# Fitting a Helical Minibinder to a Haloacid Dehalogenase-like Hydrolase

A phenylalanine marked one end of the site we are going to look at, offering its aromatic ring from a helix of the target. From there the surface ran across a strand and a proline-bearing loop to a leucine on another helix. The target was a haloacid dehalogenase-like hydrolase from the Terrabacteria group, and the binder was a 75-residue miniprotein that met it with two helices.

Here is the target sequence: MIKLMIPGKGVVALEVLVLDFNGTLALDGNMLESVREHLRRLALLMDIHILTSDTFGTVKRQCQGLPVQVNVLSSSNHTKEKADYVLNFNPDHVVAVGNGANDQLMLEKAFLGIGVIGFEGACTSALLSSDVIVKDIEDAFGLLLKPQRLKATLRQ

And here is the starting binder: NNSEDEMSLAEMIEINKENWVGVRKAFKEALEAAEKAGASEEELEEIRERARMKDEKFKAGIAYYEEKLAKELAQ

Predicted structure:
């Protein structure tokens, strides 16, 4: 759990991290090299859930042995399914990270939505549904691993 | 045959069981590093409690999908 006091938002307790895989954790279906190390560090603080529509072989190669739970999107409406996944937790304790149009609702429903531009780009409506926009996934992890950055960005 | 296009419930359960081993390893290493760094017993117990809570969450997540798979196979 990451705890901090943010003026204007009160006491914040971040327990759950919900991550989209493609375009957020991965470039062209491959997880970025630094991402694995950041996930191992964050797993000591938060419960990490990866949402994916990828095949077993791709997810096994990229996520095997990492301290994360993997969940496969099974419906035809991924936008709703991702939001419903966030709402299965207490959304006041959820951080969601995404870049695409189908991340828009989960970014809005989570306490903290982080929009990532990344190398694949980002959907404008997803970024506008976010509370914070960062240039890449490493900076998203940086907000959580160095939470004074997050406090400085969000305080009123 | 398009067997590579979808991840089955059985395959998802398998990956999450392997990842549960990964989380146990991460907490074991965190405890060892904290002990080496001279952490207090209070600090060590906090790490152990987080590890126990993480185990419960992985167990519950896997059990939910194991129950769902068992229901599908019984039909």
């Amino acid at each position: 759990m990451i705890k901090l006091m943010i003026p204007g938002k009160g006491v914040v307790a971040l327990e759950v991290l919900v991550l989209d895989f493609n375009g957020t954790l991965a470039l062209d279906g491959n997880m970025l090299e630094s991402v694995r190390e950041h996930l191992r560090r964050l797993a000591l603080l938060m419960d990490i859930h990866i949402l994916t529509s990828d095949t077993f072989g791709t997810v096994k190669r990229q996520c095997q042995g990492l301290p994360v739970q993997v969940n496969v999107l099974s419906s035809s409406n991924h936008t709703k399914e991702k939001a419903d996944y966030v709402l299965n937790f207490n959304p006041d304790h959820v951080v969601a990270v995404g870049n695409g149009a189908n991340d828009q609702l989960m970014l809005e429903k989570a306490f903290l939505g982080i929009g990532v531009i990344g190398f694949e780009g980002a959907c404008t409506s997803a970024l506008l549904s976010s509370d914070v926009i960062v240039k890449d996934i490493e900076d998203a992890f940086g907000l959580l691993l160095k939470p004074q950055r997050l406090k400085a960005t969000l305080r009123q | 045959n398009n067997s590579e296009d979808e991840m089955s419930l059985a395959e998802m359960i398998e990956i999450n069981k392997e990842n549960w081993v990964g989380v146990r390893k991460a907490f074991k290493e965190a405890l060892e590093a904290a002990e080496k760094a001279g952490a207090s017993e209070e600090e060590l117990e906090e790490i152990r409690e987080r590890a126990r809570m993480k185990d419960e969450k992985f167990k519950a997540g896997i059990a939910y999908y194991e129950e769902k798979l068992a229901k599908e196979l019984a039909q």

Every structure and every shift in binding I describe was computed, and none was measured at the bench. Each mutant was made from the best design so far, which I will call the reference, and was compared with it.

## The target's Leu44 patch and the backbone nearby

We began with R50V, on the binder's second helix, where Arg50 only grazed the target's Leu44. In the prediction, this mutant looked like neither a better nor a worse binder than the reference. Valine grazed Leu44 too, and elsewhere the binder's Glu14 picked up a contact with the target's Phe56. Position 50 was probably too peripheral for the swap to matter, and arginine stayed.

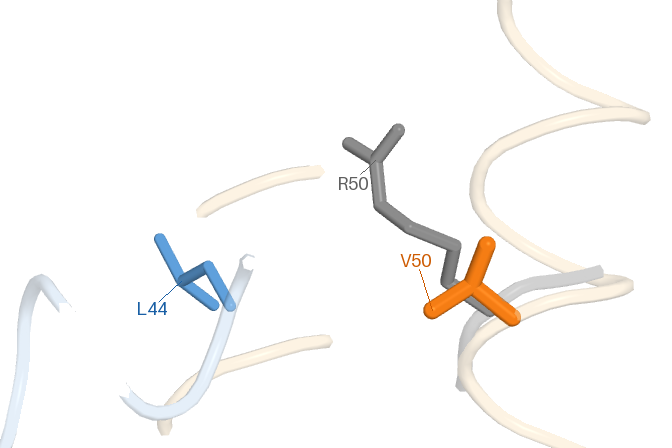
R50V beside the target's Leu44, with the old side chain in gray, the new one in orange and the target in blue. Here and below, any dashes link polar atoms that lie close in one sampled model; the text follows the consensus of the predictions, so the two can differ.

N16A changed the first helix, where Asn16 lay against the target's Val70 and hydrogen-bonded to its backbone. This change tended to worsen predicted binding, and by a lot. The binder settled into another pose, with Ala16 against the target's Leu44. A methyl group cannot hydrogen-bond to a strand, so I infer that the amide had helped hold the helix in register. Asn16 was kept.

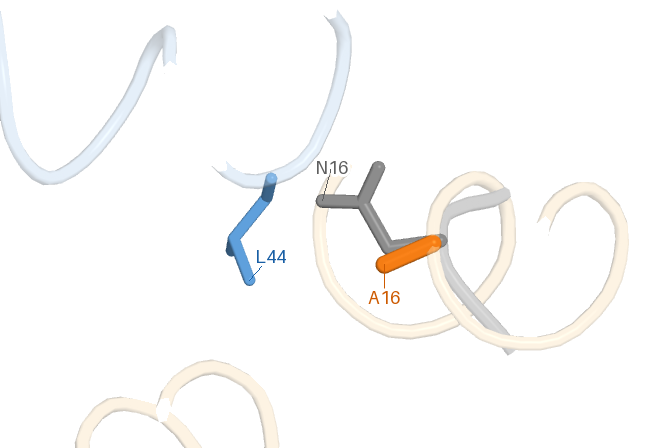
N16A with the target's Leu44, the old binder laid onto the new pose.

Further along that helix, A30V enlarged an alanine that rested on the target's Leu44. The short verdict was that it seemed to hurt modelled binding. Valine still touched Leu44, so the contacts alone did not explain the loss. Its branched side chain may have been too bulky there, or less comfortable in a helix, and alanine remained.

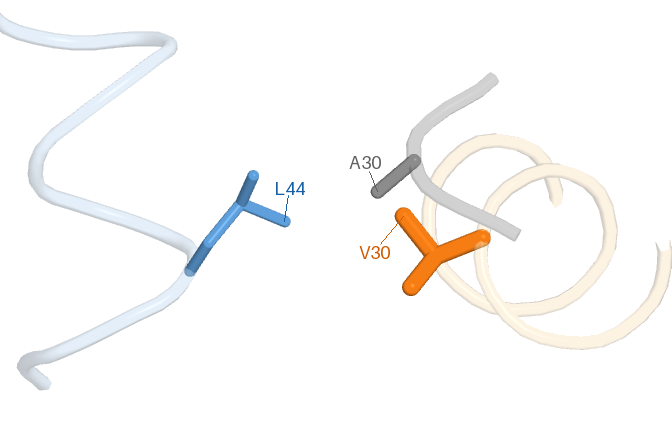
A30V next to the target's Leu44.

The binder's Phe27, one turn back, also leaned on Leu44, and F27I replaced its ring with a branched aliphatic group. When introduced into this binder, the change was predicted to impair binding severely. The mutant could not be placed on the target with any certainty, so I have no new contacts to describe. The broad ring may have supplied packing that isoleucine could not, and it was retained.

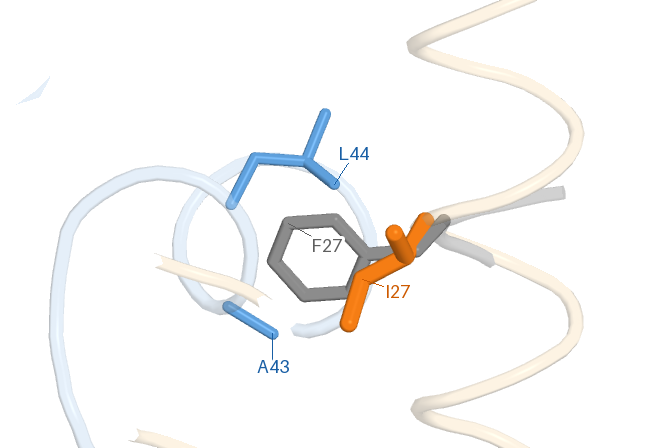
F27I with the target's Ala43 and Leu44.

Next came N19V. The binder's Asn19 reached from the first helix toward the target's loop, touching Leu66 and hydrogen-bonding to the backbone of Cys63, Gly65 and Val68. For this mutant, the modelled interface bound far worse, and no trustworthy arrangement of the complex emerged. An amide can both donate and accept hydrogen bonds, whereas valine's side chain does neither, which probably left that backbone without a partner. The reference stood.

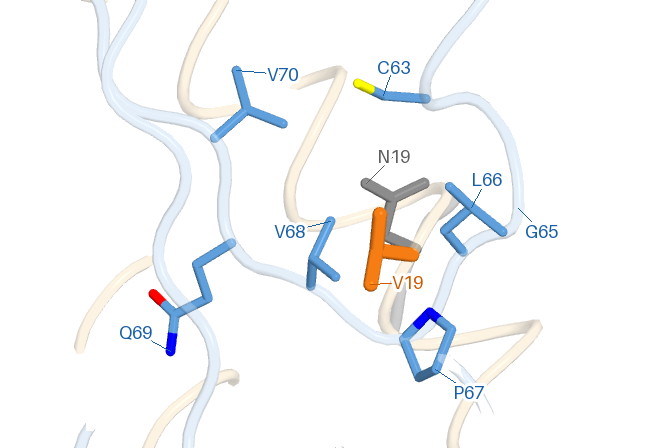
N19V laid onto the earlier design's pose, with the target's Cys63 and Gly65 through Val70.

Now consider F27L, another replacement for the binder's ring on the target's Leu44. Relative to the reference, the computed affinity was sharply lowered. Leucine did reach Leu44, so the loss was not simply a missing contact. My reading is that a smaller aliphatic group could not reproduce the fit of a flat ring. The change was dropped.

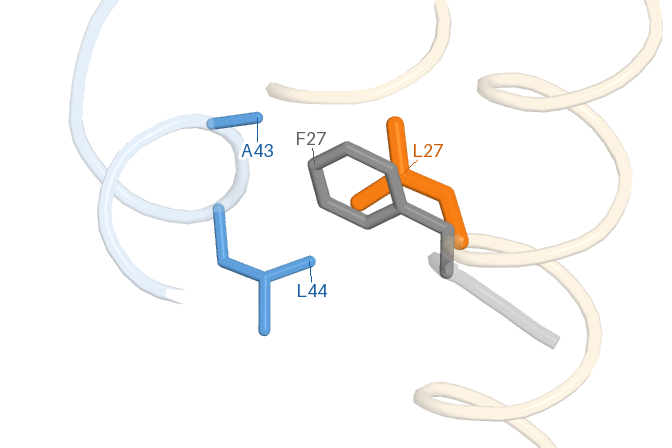
F27L near the target's Ala43 and Leu44.

## The first helix against Val72, Phe56 and Gln64

S8M sat near the start of the binder's first helix, where Ser8 had no lasting contact with the target. This mutant looked like a better binder than the reference in the prediction. Methionine lay against the target's Val72 and Ser74, and its long, flexible side chain probably bridged a gap that serine was too short to cross. The S8M mutant became the reference.

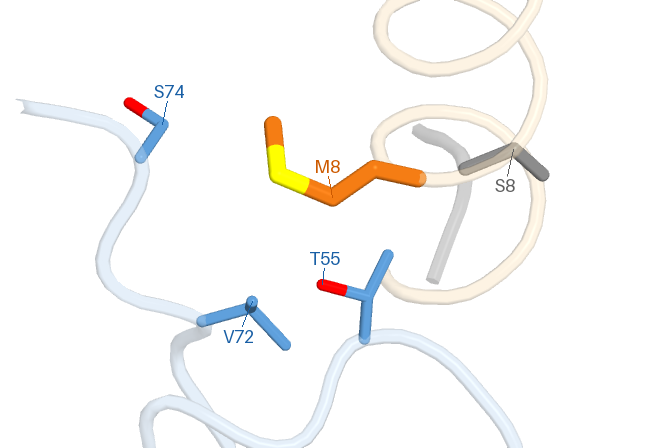
S8M with the target's Thr55, Val72 and Ser74.

Take I15L, two turns along, where the binder's Ile15 touched the target's Lys60 and Val70. This change tended to improve predicted binding. Leucine kept both partners and also reached Phe56 and Gln64. The two side chains are isomers, but leucine branches one carbon farther from the backbone, which may have suited both this hydrophobic patch and the helix. I15L was carried forward with S8M.

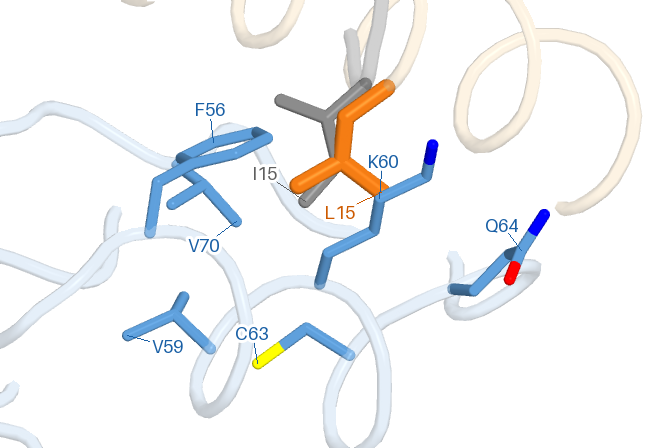
I15L among the target's Phe56, Val59, Lys60, Cys63, Gln64 and Val70.

E18R reversed the charge of the binder's Glu18, which lay against the target's Gln64 and hydrogen-bonded to it. In brief, the change seemed neutral for computed binding. Arginine made the same kinds of contact with Gln64. Glutamine's uncharged amide can pair with a donor or an acceptor, which may be why either charge served. Glu18 stayed in the reference.

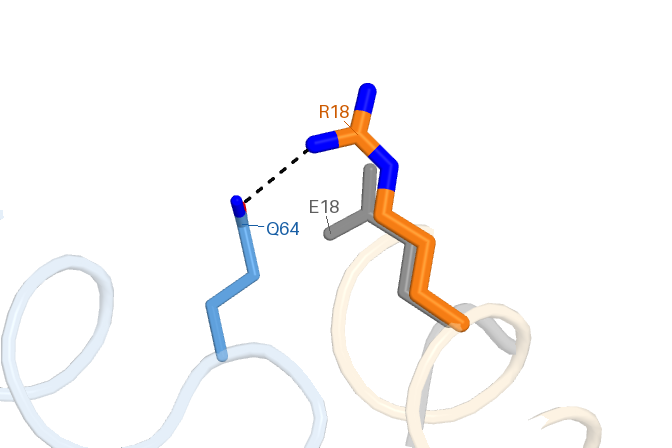
E18R beside the target's Gln64.

## From Leu44 to the Pro67 loop

F27L then came up again, now in the S8M/I15L background, where the binder's Phe27 still rested on the target's Leu44. Introduced here, it greatly impaired predicted binding. Leu27 touched Leu44, but the binder's Ala30 lost its contact with that residue, and Asn19 no longer nestled against the target's Gly65. This suggested that the ring helped seat the surrounding helix, and phenylalanine was kept.

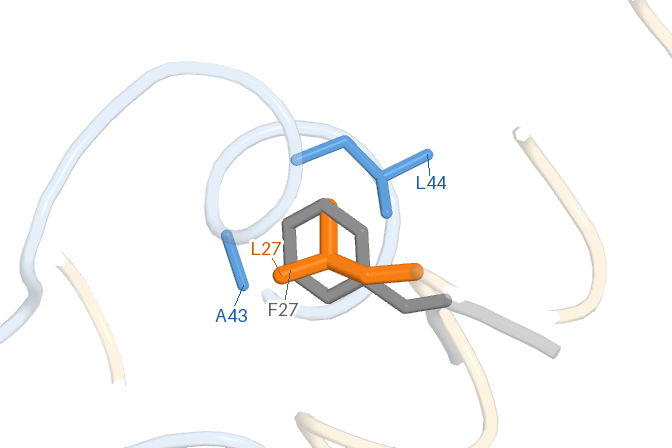
F27L in the S8M/I15L background, with the target's Ala43 and Leu44.

V23F put an aromatic ring on the first helix where the binder's Val23 met the target's Pro67. For this mutant, the interface was predicted to bind much worse. Phenylalanine still touched Pro67, and aromatic rings often pair well with proline, but this one may have been too large or rigid for the space. The reference did not change.

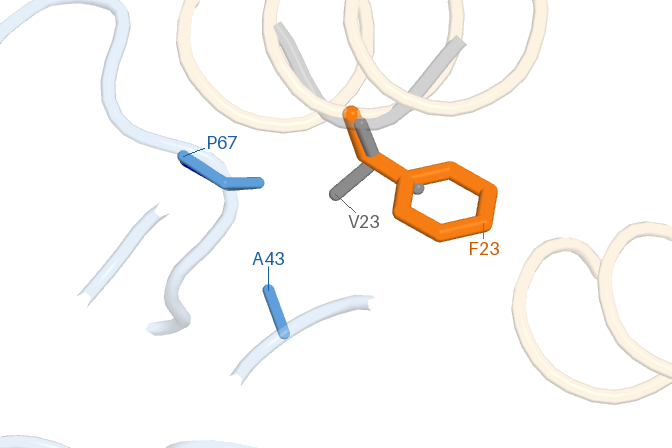
V23F with the target's Ala43 and Pro67.

Consider next V23Y, which replaced the same valine on Pro67 with a hydroxyl-bearing ring. Against the reference, the expected affinity fell steeply. Tyrosine also contacted Pro67, and its hydroxyl found no hydrogen bond on the target. The shared ring was therefore the likelier problem in both mutants, and this one was set aside too.

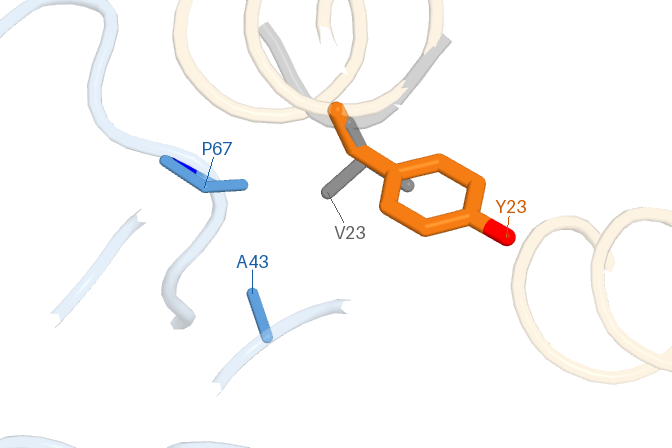
V23Y with the target's Ala43 and Pro67.

V23L exchanged that valine, still resting on Pro67, for an aliphatic side chain one carbon larger. As modelled, the mutant looked like a better binder than the reference. Leucine kept the Pro67 contact. Meanwhile the binder's Lys54 gave up hydrogen bonds to the backbone of the target's Ala43 and Met46 and settled against Leu45 and Met46. Leucine plausibly filled the space more fully than valine without a ring's rigid bulk, though the lysine's shift may also have contributed. V23L joined the reference.

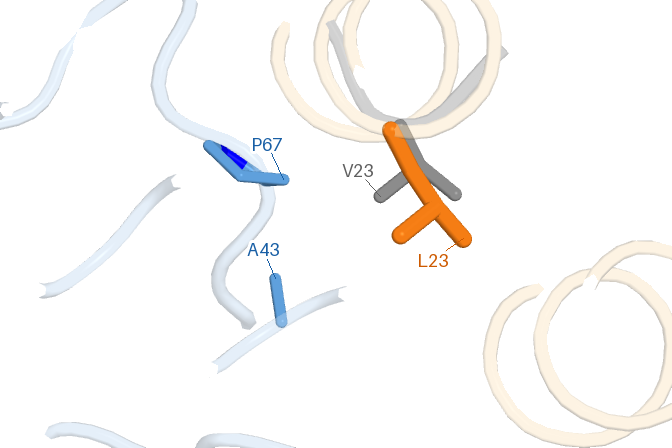
V23L with the target's Ala43 and Pro67.

Then came N19T. In this reference, the binder's Asn19 hydrogen-bonded to the backbone of the target's Cys63, Gly65, Leu66 and Val68, and fitted against Gly65 and Leu66. The change tended to worsen computed binding drastically, leaving no reliable placement of the binder. Threonine is polar, but it is short and branched like valine, so the loop apparently needed the reach and geometry of the amide. Asparagine remained.

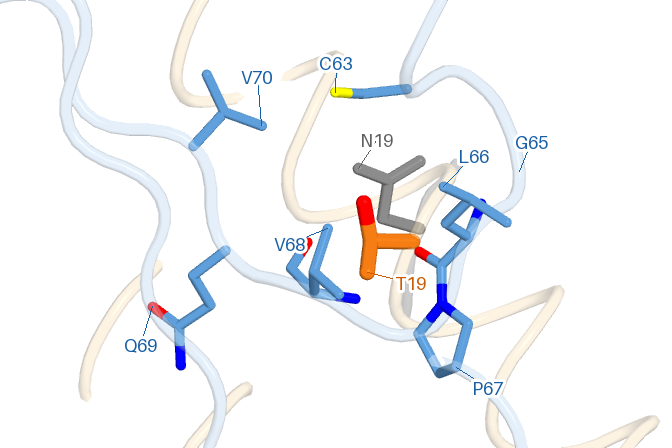
N19T laid onto the earlier design's pose, with the target's Cys63 and Gly65 through Val70.

## Across both binder helices and out to the N terminus

M12L altered a first-helix methionine that spread across the target's Phe56, Val70, Asn71 and Val72. When introduced, it had no clear effect on predicted binding. Leucine touched only Val70 and Val72. At the target's Gln69, the backbone of the binder's Lys57 gained a hydrogen bond while Asn16 lost a contact. Covering the two valines may have been enough, or the gains and losses may have cancelled. Met12 was kept.

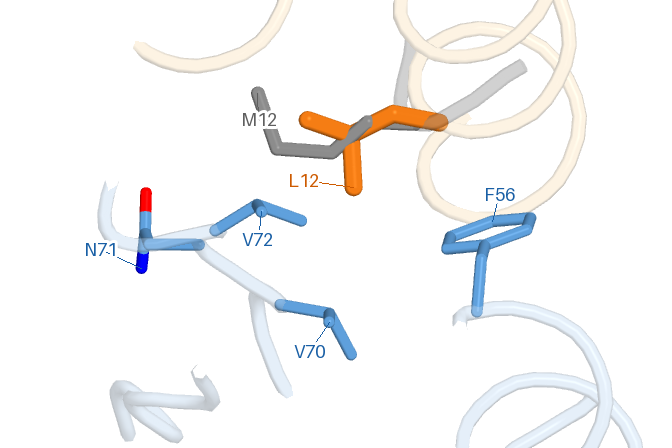
M12L with the target's Phe56, Val70, Asn71 and Val72.

A26V enlarged a first-helix alanine that merely brushed the target's Leu44 and Pro67. For this mutant, the modelled interface bound about as well as before. Valine made firmer contact with both residues and also reached the target's Arg40. The added contacts brought no evident benefit, perhaps because valine is less suited to a helix than alanine, and the change was not carried forward.

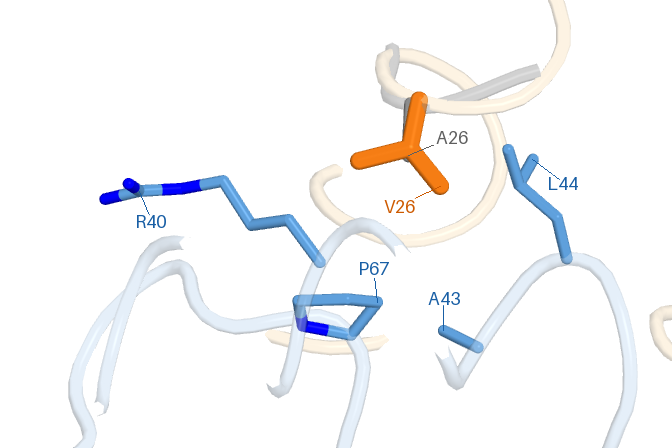
A26V among the target's Arg40, Ala43, Leu44 and Pro67.

On the second helix, consider F58T, at a phenylalanine that lay over the target's Val68 and Gln69. Relative to the reference, the predicted affinity was lowered. Threonine held no consistent contact with the target. The binder's Lys54 also traded its packing against the target's Leu45 and Met46 for its earlier hydrogen bonds to the backbone of Ala43 and Met46. The small polar side chain probably left bare a surface the ring had covered, and Phe58 stayed.

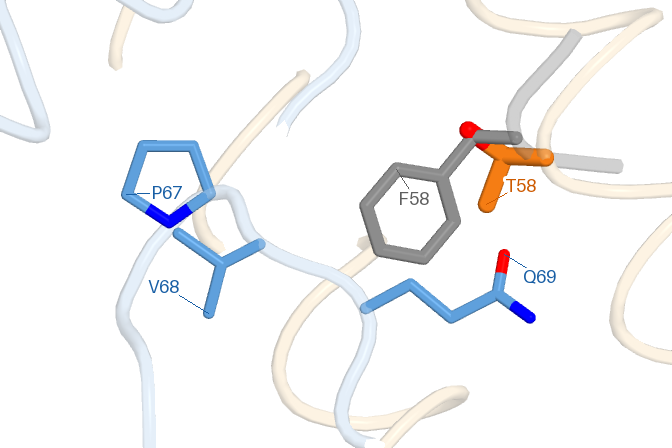
F58T with the target's Pro67, Val68 and Gln69.

N1S changed the binder's first residue, a loop asparagine with no persistent partner on the target. Put briefly, it seemed to leave modelled binding alone. Serine found no regular partner either, presumably because this end of the chain lay away from the site. The change was not adopted.

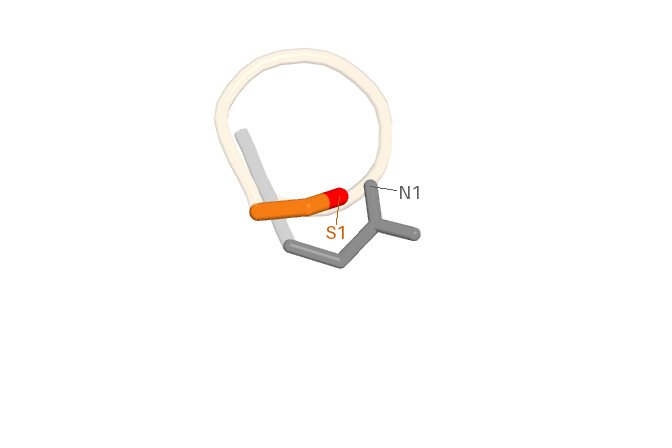
N1S, with no target residue close enough to be drawn.

## The interface as a whole

The best design overall carried S8M/I15L/V23L. It was predicted to bind far better than the starting binder, and its interface was modelled with confidence.

Here is its sequence: NNSEDEMMLAEMIELNKENWVGLRKAFKEALEAAEKAGASEEELEEIRERARMKDEKFKAGIAYYEEKLAKELAQ

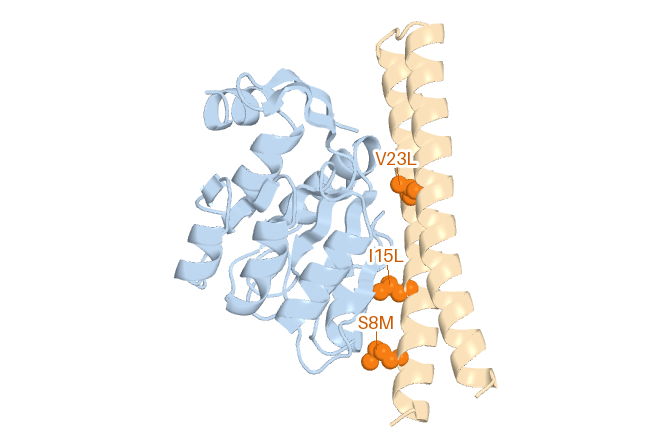
The whole final complex, with the target in pale blue, the binder in pale orange and the side chains of S8M/I15L/V23L as orange spheres.

So what did this target want from a binder? At the centre, the predictions favored asparagines at binder positions 16 and 19, whose amides met the target's backbone at Val70 and from Cys63 to Val68. Around them they favored hydrophobic side chains of particular shapes. Methionine at 8 reached the target's Val72, methionine or leucine at 12 covered the strand, leucine at 15 spanned Phe56 to Val70, and leucine at 23 sat on Pro67. The target's Leu44 was best served by phenylalanine at 27 with a small alanine at 30, while phenylalanine at 58 covered Val68 and Gln69.

The predictions were indifferent to the changes tried at binder positions 1, 18, 26 and 50. They argued against removing either central amide, shrinking either phenylalanine, putting an aromatic ring at 23, or enlarging Ala30 to valine.